# A minibinder against adenosylcobinamide kinase

The target is adenosylcobinamide kinase from Bacillaceae, possibly a single domain of it: MIFISGGVRSGKSSLAEQMAQQMYAEQNASALYYMATTKRNHDKEMNERIKLHQASRSESWITVEEPLYIDDRINELQSHSILLIDCLTVWSSNVLFSENAKLETMVKRVENLVQTAKDKNIAVIFVSNDLNEDIPIKDSGVQEYVFSLEAVHKCVVQLCDQAFQVIAGCPIRWK

The starting design is a 70-residue helical minibinder: SDEEKAERSKRRRNYLNFVMYVFPYTEDGYDLLSDFVEVVENDPDATEDDKKDVEEAKEKKEKIKEYLAQ

In silico complex, binder last:
């Protein structure tokens, strides 16, 4: 399993897609999945800009949308496949907003997802955002959400074989 | 109860601030704010504080859209 983090326009999504495509070809995988954790946008102008950014994705990708129950959704995917999850930060935000969920629930869903991936021989690549740890957080309510997100990242990195940070298109391997 | 509604509105405000902190001027931030607006606007029990937060979220969405158009 692979974890990839980076900032806005870092190239993290491009790296993740390239790695997934390479694994798909090298392993003769059954399918190449892109799991989008973003809910549908209702603004027509913004939707059109999103479509332009996504237009370059190759025809081999099968897109599935799952903003909340990523651990259940993976059960619907073919065994011996490649799965790119984009992204954990948005997924965590969705769970925190929609379910008022505790960190324990989020960690359990990650653990369940990883176990199902192992059982089905699905290679998973997680994409997430870098968290800005240098700016002080004054609001205790905001601190609680950021703490939960950091704990999810730590959990995922501990479960992954490899972890990368992308800075200005350059991957830096941490694990 | 009124106390439960007030507590939910506080959590909604904290979530809004969290989104703005983690996702400044990003497509992901725009989408998360859109979800916030949809949920709160469709809540028949939305408080006056919730309505003010929706207006703030809408204003921020417009700023993000302008930024990403550059």
């Amino acid at each position: 399993m692979i974890f990839i983090s980076g900032g806005v326009r870092s190239g993290k999504s491009s790296l993740a897609e390239q790695m997934a495509q390479q694994m798909y070809a090298e392993q003769n995988a059954s399918a190449l999945y892109y799991m989008a954790t973003t809910k549908r946008n209702h603004d027509k102008e913004m939707n059109e800009r999103i479509k332009l950014h996504q237009a370059s994705r190759s025809e081999s990708w099968i897109t599935v949308e799952e903003p909340l129950y990523i651990d259940d959704r993976i059960n619907e995917l073919q065994s011996h496949s490649i799965l790119l999850i984009d992204c954990l930060t948005v997924w965590s935000s969705n769970v925190l907003f929609s379910e008022n969920a505790k960190l324990e629930t989020m960690v359990k869903r990650v653990e369940n997802l990883v176990q199902t991936a192992k059982d089905k021989n699905i290679a998973v690549i997680f994409v997430s955002n870098d968290l800005n740890e240098d700016i002080p957080i004054k609001d205790s309510g905001v601190q609680e959400y950021v703490f939960s997100l950091e704990a999810v990242h730590k959990c995922v990195v501990q479960l992954c074989d490899q972890a990368f940070q992308v800075i200005a298109g350059c991957p830096i391997r941490w694990k | 109860s009124d106390e439960e509604k007030a507590e939910r509105s506080k959590r909604r405000r904290n979530y809004l601030n969290f989104v703005m902190y983690v996702f400044p001027y990003t497509e992901d931030g725009y989408d998360l704010l859109s979800d916030f607006v949809e949920v709160v606007e469709n809540d028949p029990d939305a408080t006056e504080d919730d309505k003010k937060d929706v207006e703030e979220a809408k204003e921020k969405k417009e700023k993000i859209k302008e930024y990403l158009a550059q």

Binder helix 1 lies against target helical residues S93, F97, Y145 and V146, and reaches the target loop around I135. Helix 2 runs from target V90 and F97 to a polar stretch around K39, D43 and M46, which helix 3 also meets.

All structures and outcomes here are computed, and no claim about binding has been tested by experiment. Each variant is compared with its parent, the best design up to that point.

## Around target S93 and F97

The first variant combines T26E and D35Y. Binder T26, in a loop, touches target V8, while D35 on helix 2 lies against target K39. The variant is predicted to bind worse. E26 stays on V8, and Y35 leaves K39 for target F97 and a hydrogen bond to S98. Binder F18 and L32 lose some packing, which may outweigh the new contacts.

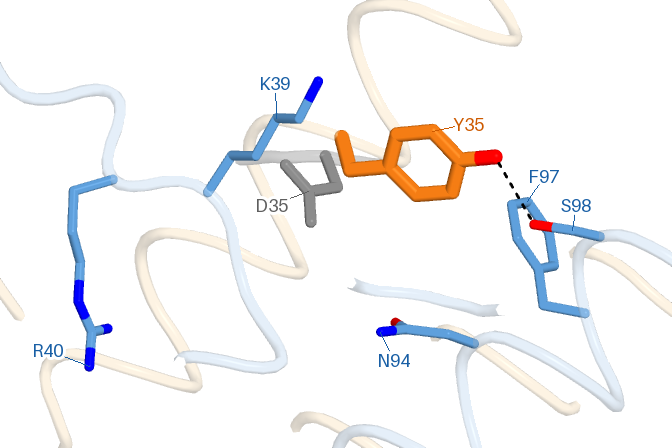
D35Y near target K39, F97 and S98, with the old side chain gray, the new one orange and target residues blue. The close-ups each come from a single predicted structure, whose polar contacts are dashed; a bond that most other predictions lack is treated as absent in the text.

Next come N14F and L32I. N14 on helix 1 rests on target G141, and L32 on helix 2 meets target S93. The pair comes out behind in the prediction. F14 spreads onto target D139 and Y145, while I32 shifts from S93 to V90. The branched isoleucine may fit less well, but either mutation could be responsible.

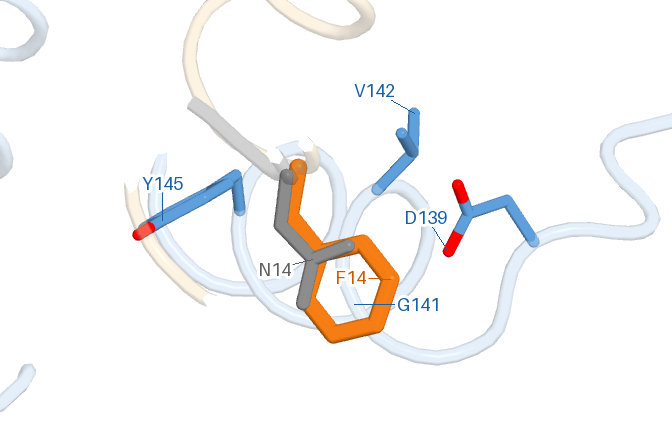
N14F beside target D139, G141 and Y145.

L32Y changes that same leucine against target S93 on its own. It is far inferior by the score, and the binder has no reliable placement. A tyrosine ring is probably too bulky here.

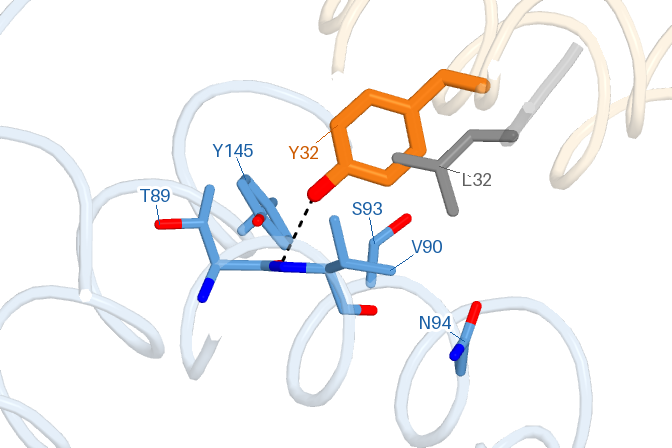
L32Y near target V90, S93 and N94.

N17V and F18Q alter neighbors on helix 1. N17 only grazes target D139 and V142, whereas F18 sits among target S93, Y145, V146 and L149. Predicted binding is much worse, with no dependable pose. Putting a polar amide in this largely hydrophobic pocket is the likelier cause, although it is not isolated.

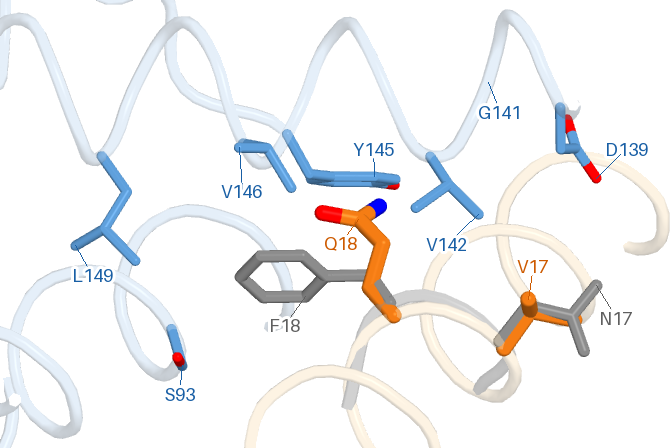
F18Q and N17V laid onto the parent's pose, near target V142, Y145 and V146.

Y15V and V22N also fall on helix 1. Y15 lies against target S93, F97 and Y145, and V22 brushes target T89, V146 and L149. This variant comes out far behind in the prediction, and its position on the target is uncertain. Both mutations plausibly weaken hydrophobic packing, one by removing a ring and the other by adding polarity.

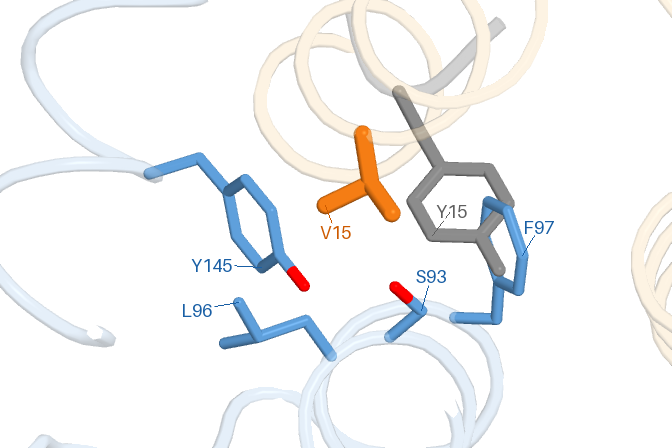
Y15V beside target S93, F97 and Y145.

L32S puts a small polar residue where the leucine meets target S93. The score rates it far inferior, and no convincing complex forms. Serine may supply too little nonpolar surface while bringing a hydroxyl that is costly to bury.

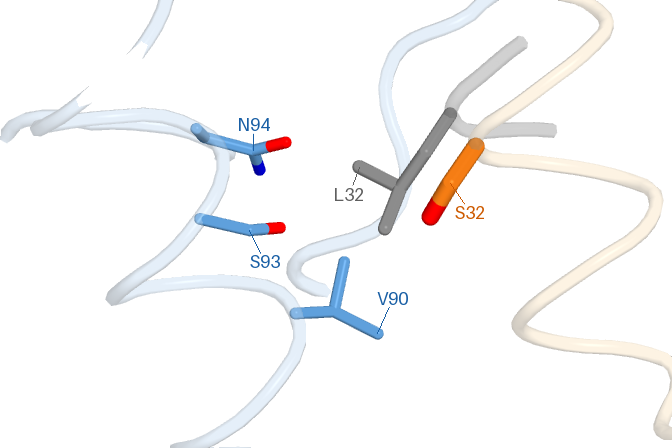
L32S near target V90, S93 and N94.

## The pocket at target Y145 and V146

F18I is paired with Y21Q. F18 occupies the pocket, while Y21, further along helix 1, contacts target I135, I137 and V146 and hydrogen-bonds to the backbone of N132 and I135. The variant is predicted to bind far worse and finds no settled pose. Losing both rings probably removes much of what holds helix 1 down.

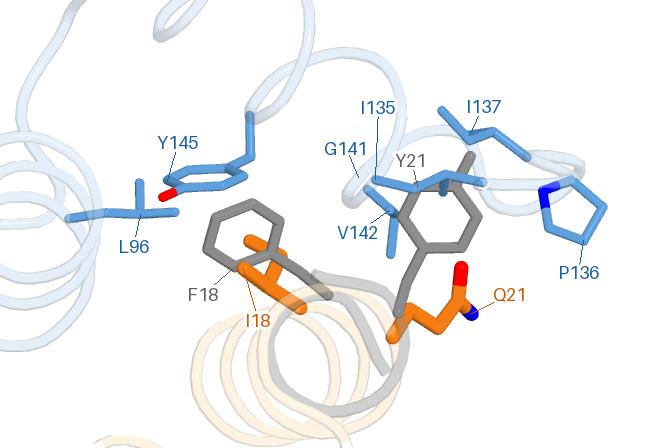
F18I and Y21Q near target I135, I137 and Y145.

F18V shrinks the pocket residue, together with E27T on helix 2, where E27 touches target M46 and hydrogen-bonds to H53. The prediction puts the pair far behind, without a trustworthy placement. Valine is probably too short to fill the pocket, though E27T may contribute.

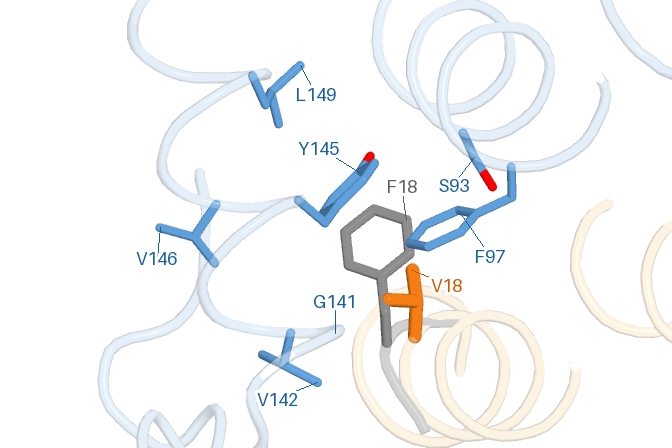
F18V among target S93, Y145, V146 and L149.

F18Y adds a hydroxyl to the ring between target S93, Y145, V146 and L149. It is predicted to bind better and becomes the parent. Y18 gives up L149 but keeps the other packing and hydrogen-bonds to S93. The pocket appears to suit an aromatic ring whose polar tip can reach that serine.

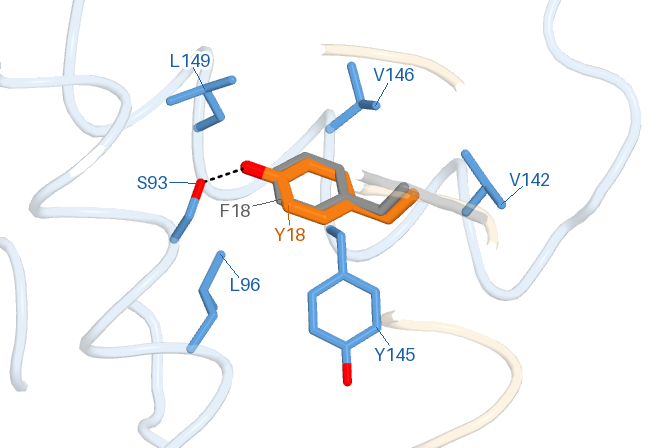
F18Y among target S93, Y145 and V146.

## The polar stretch and the central patch

Y30W and K65N come together. Y30 on helix 2 lies on target D43 and M46 and hydrogen-bonds to D43, while K65 on helix 3 forms a salt bridge with target E45. By the score, the result is far inferior. W30 only skims D43 and E45, and N65 has no lasting contact. Losing polar partners for both acidic residues is a likely explanation.

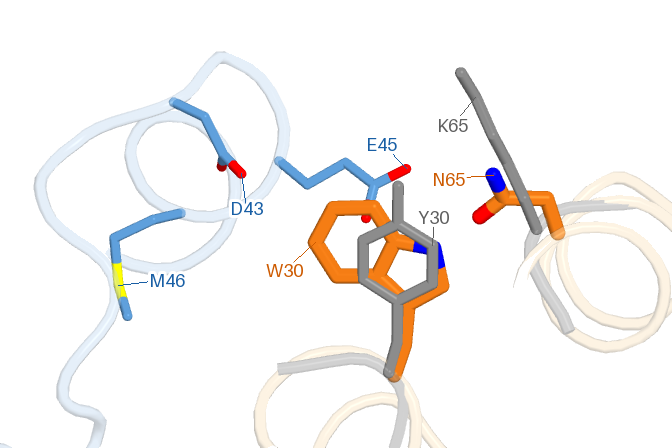
Y30W and K65N near target D43, E45 and M46.

Y18D replaces the tyrosine that bonds to target S93 and lies against Y145 and V146. Binding is predicted to be much worse, and the pose becomes unreliable. Aspartate removes the ring and would bury a charge among hydrophobic groups, both probably costly.

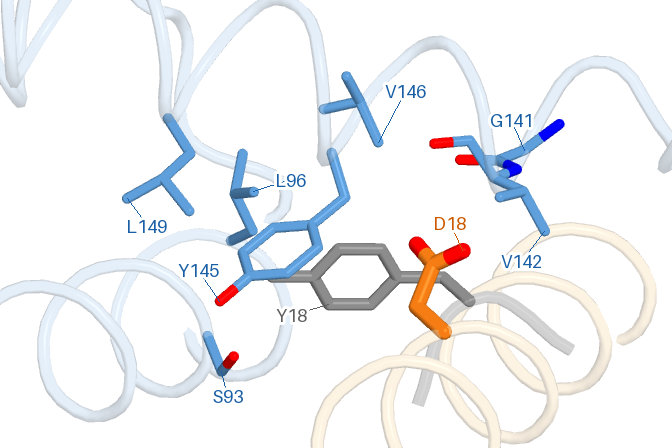
Y18D among target S93, Y145 and V146.

F36L and V39I change helix 2 residues that both rest on target F97. Together they finish far behind in the prediction. Both new side chains still reach F97, though binder S34 loses target H42 and D35 loses target K39. These modest changes do not clearly explain so large a drop.

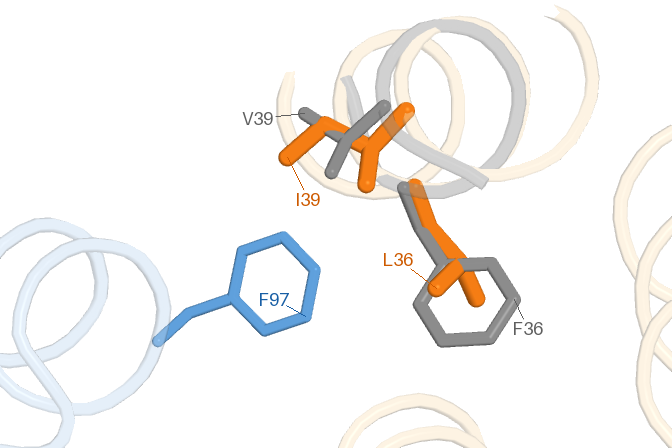
F36L and V39I beside target F97.

D35N is combined with D53S. Binder D35 lies against target K39 and, in this parent, forms a salt bridge with it, while D53 on helix 3 has no regular target contact. The variant is superior by the score, and both mutations carry forward. N35 stays on K39 with a hydrogen bond, and S53 remains off the interface. Removing negative charge might help near the target's acidic residues, but the contacts do not explain the gain or show which mutation supplies it.

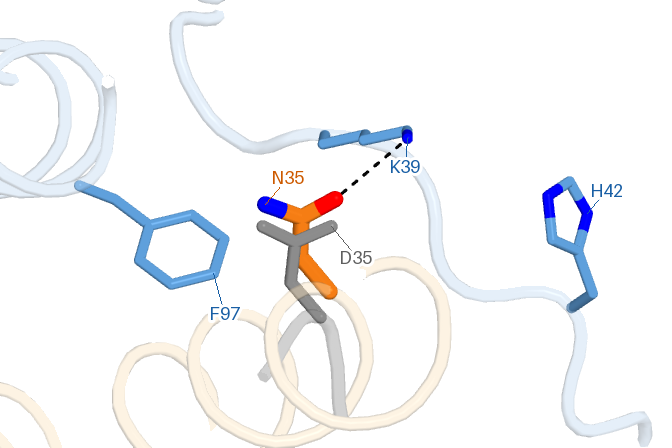
D35N near target K39, H42 and F97.

F36Y and L68Y introduce tyrosines. F36 rests on target F97, and L68 on helix 3 now touches target M46, with a backbone hydrogen bond to R49. The variant is predicted to bind worse. Y36 keeps F97 and Y68 extends to target H53, but binder F23 loses target S93 and E27 loses M46. The added contacts may come at the expense of the existing fit.

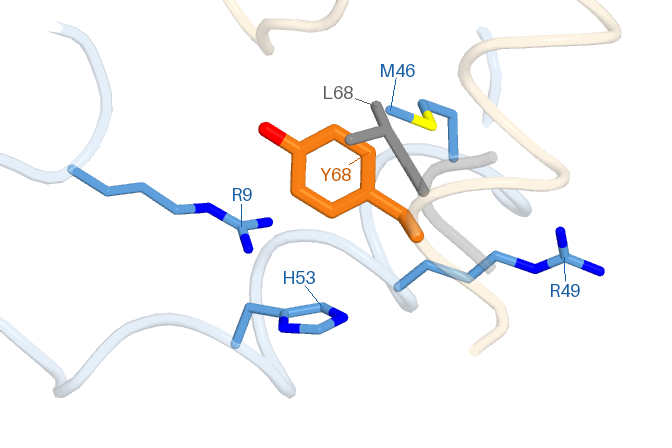
L68Y near target M46, R49 and H53.

Y30H and L32A shrink helix 2 side chains, the tyrosine at target D43 and M46 and the leucine at target S93. The prediction places this variant behind its parent. H30 keeps the packing without the hydrogen bond, and A32 loses steady contact. Either loss could matter. The pose survives, unlike with L32S, perhaps because alanine is nonpolar or because this parent has a better predicted interface.

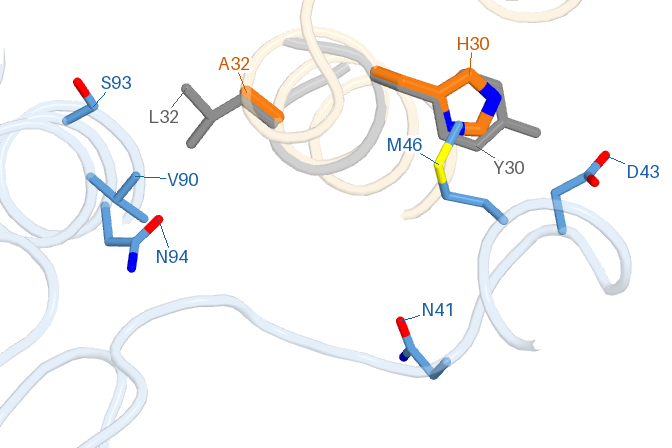
Y30H and L32A near target D43, M46 and S93.

Y18L puts an aliphatic side chain in place of the ring at target S93, Y145 and V146. It comes out far behind in the prediction. L18 reaches only Y145, and binder Y15 and F23 lose contacts too. Hydrophobicity alone seems insufficient, and the ring may help seat its neighbors.

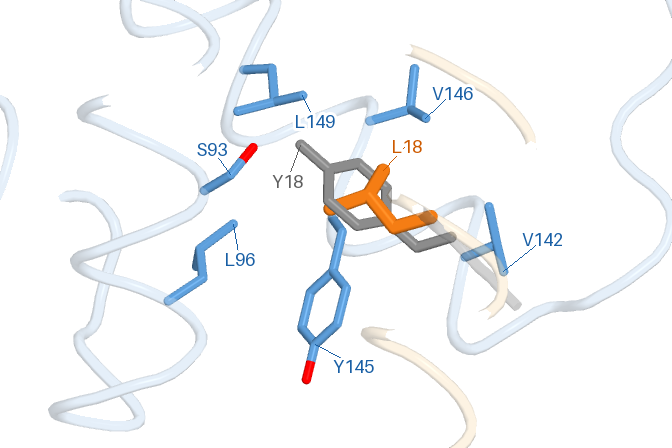
Y18L among target S93, Y145 and V146.

P24G accompanies Y30R. P24, in the loop after helix 1, makes no consistent target contact, while Y30 lies on target D43 and M46 and bonds to D43. This variant is predicted to bind better, and both mutations are kept. R30 forms a salt bridge with target E45, and binder E27 and D31 engage target R49, though binder K65 loses a salt bridge to D43. Arginine plausibly suits this acidic edge, but G24, still off the interface, could help by loosening the loop.

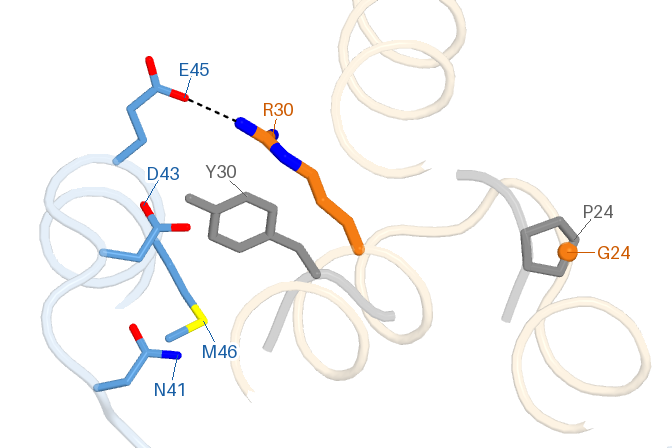
Y30R and P24G, with target N41, D43, E45 and M46.

## The whole interface

The best design carries F18Y, P24G, Y30R, D35N and D53S. Its modelled interface is confident, and it is predicted to bind far better than the start: SDEEKAERSKRRRNYLNYVMYVFGYTEDGRDLLSNFVEVVENDPDATEDDKKSVEEAKEKKEKIKEYLAQ

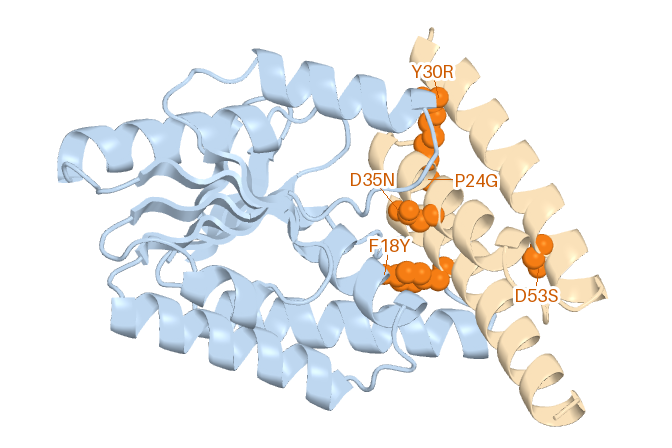
The final complex, with the target pale blue, the binder pale orange and side chains that differ from the start as orange spheres.

The predictions favor an aromatic residue at binder position 18, best a tyrosine that packs against target Y145 and V146 and hydrogen-bonds to S93. Every variant with an aliphatic, amide or acidic residue there is predicted to bind far worse. Binder Y15 and Y21 extend this aromatic face toward target F97 and I135 and look worth keeping, though each is changed only alongside another mutation.

In the central patch, the predictions favor leucine at binder 32 against target S93, and disfavor tyrosine or serine there. Binder F23 covers target T89 and V90, and F36 and V39 cover F97, where even conservative replacements in combination fare poorly.

At the polar edge, the favored arrangement pairs binder R30, K61 and K65 with target E45 and D43, binder E27 and D31 with target R49, and binder N35 with target K39. The mutations here come from paired changes, so their individual value is uncertain. Avoid adding large rings at the margins just to gain contacts, since the variants carrying F14, W30, Y35 or Y68 all come out behind in the prediction.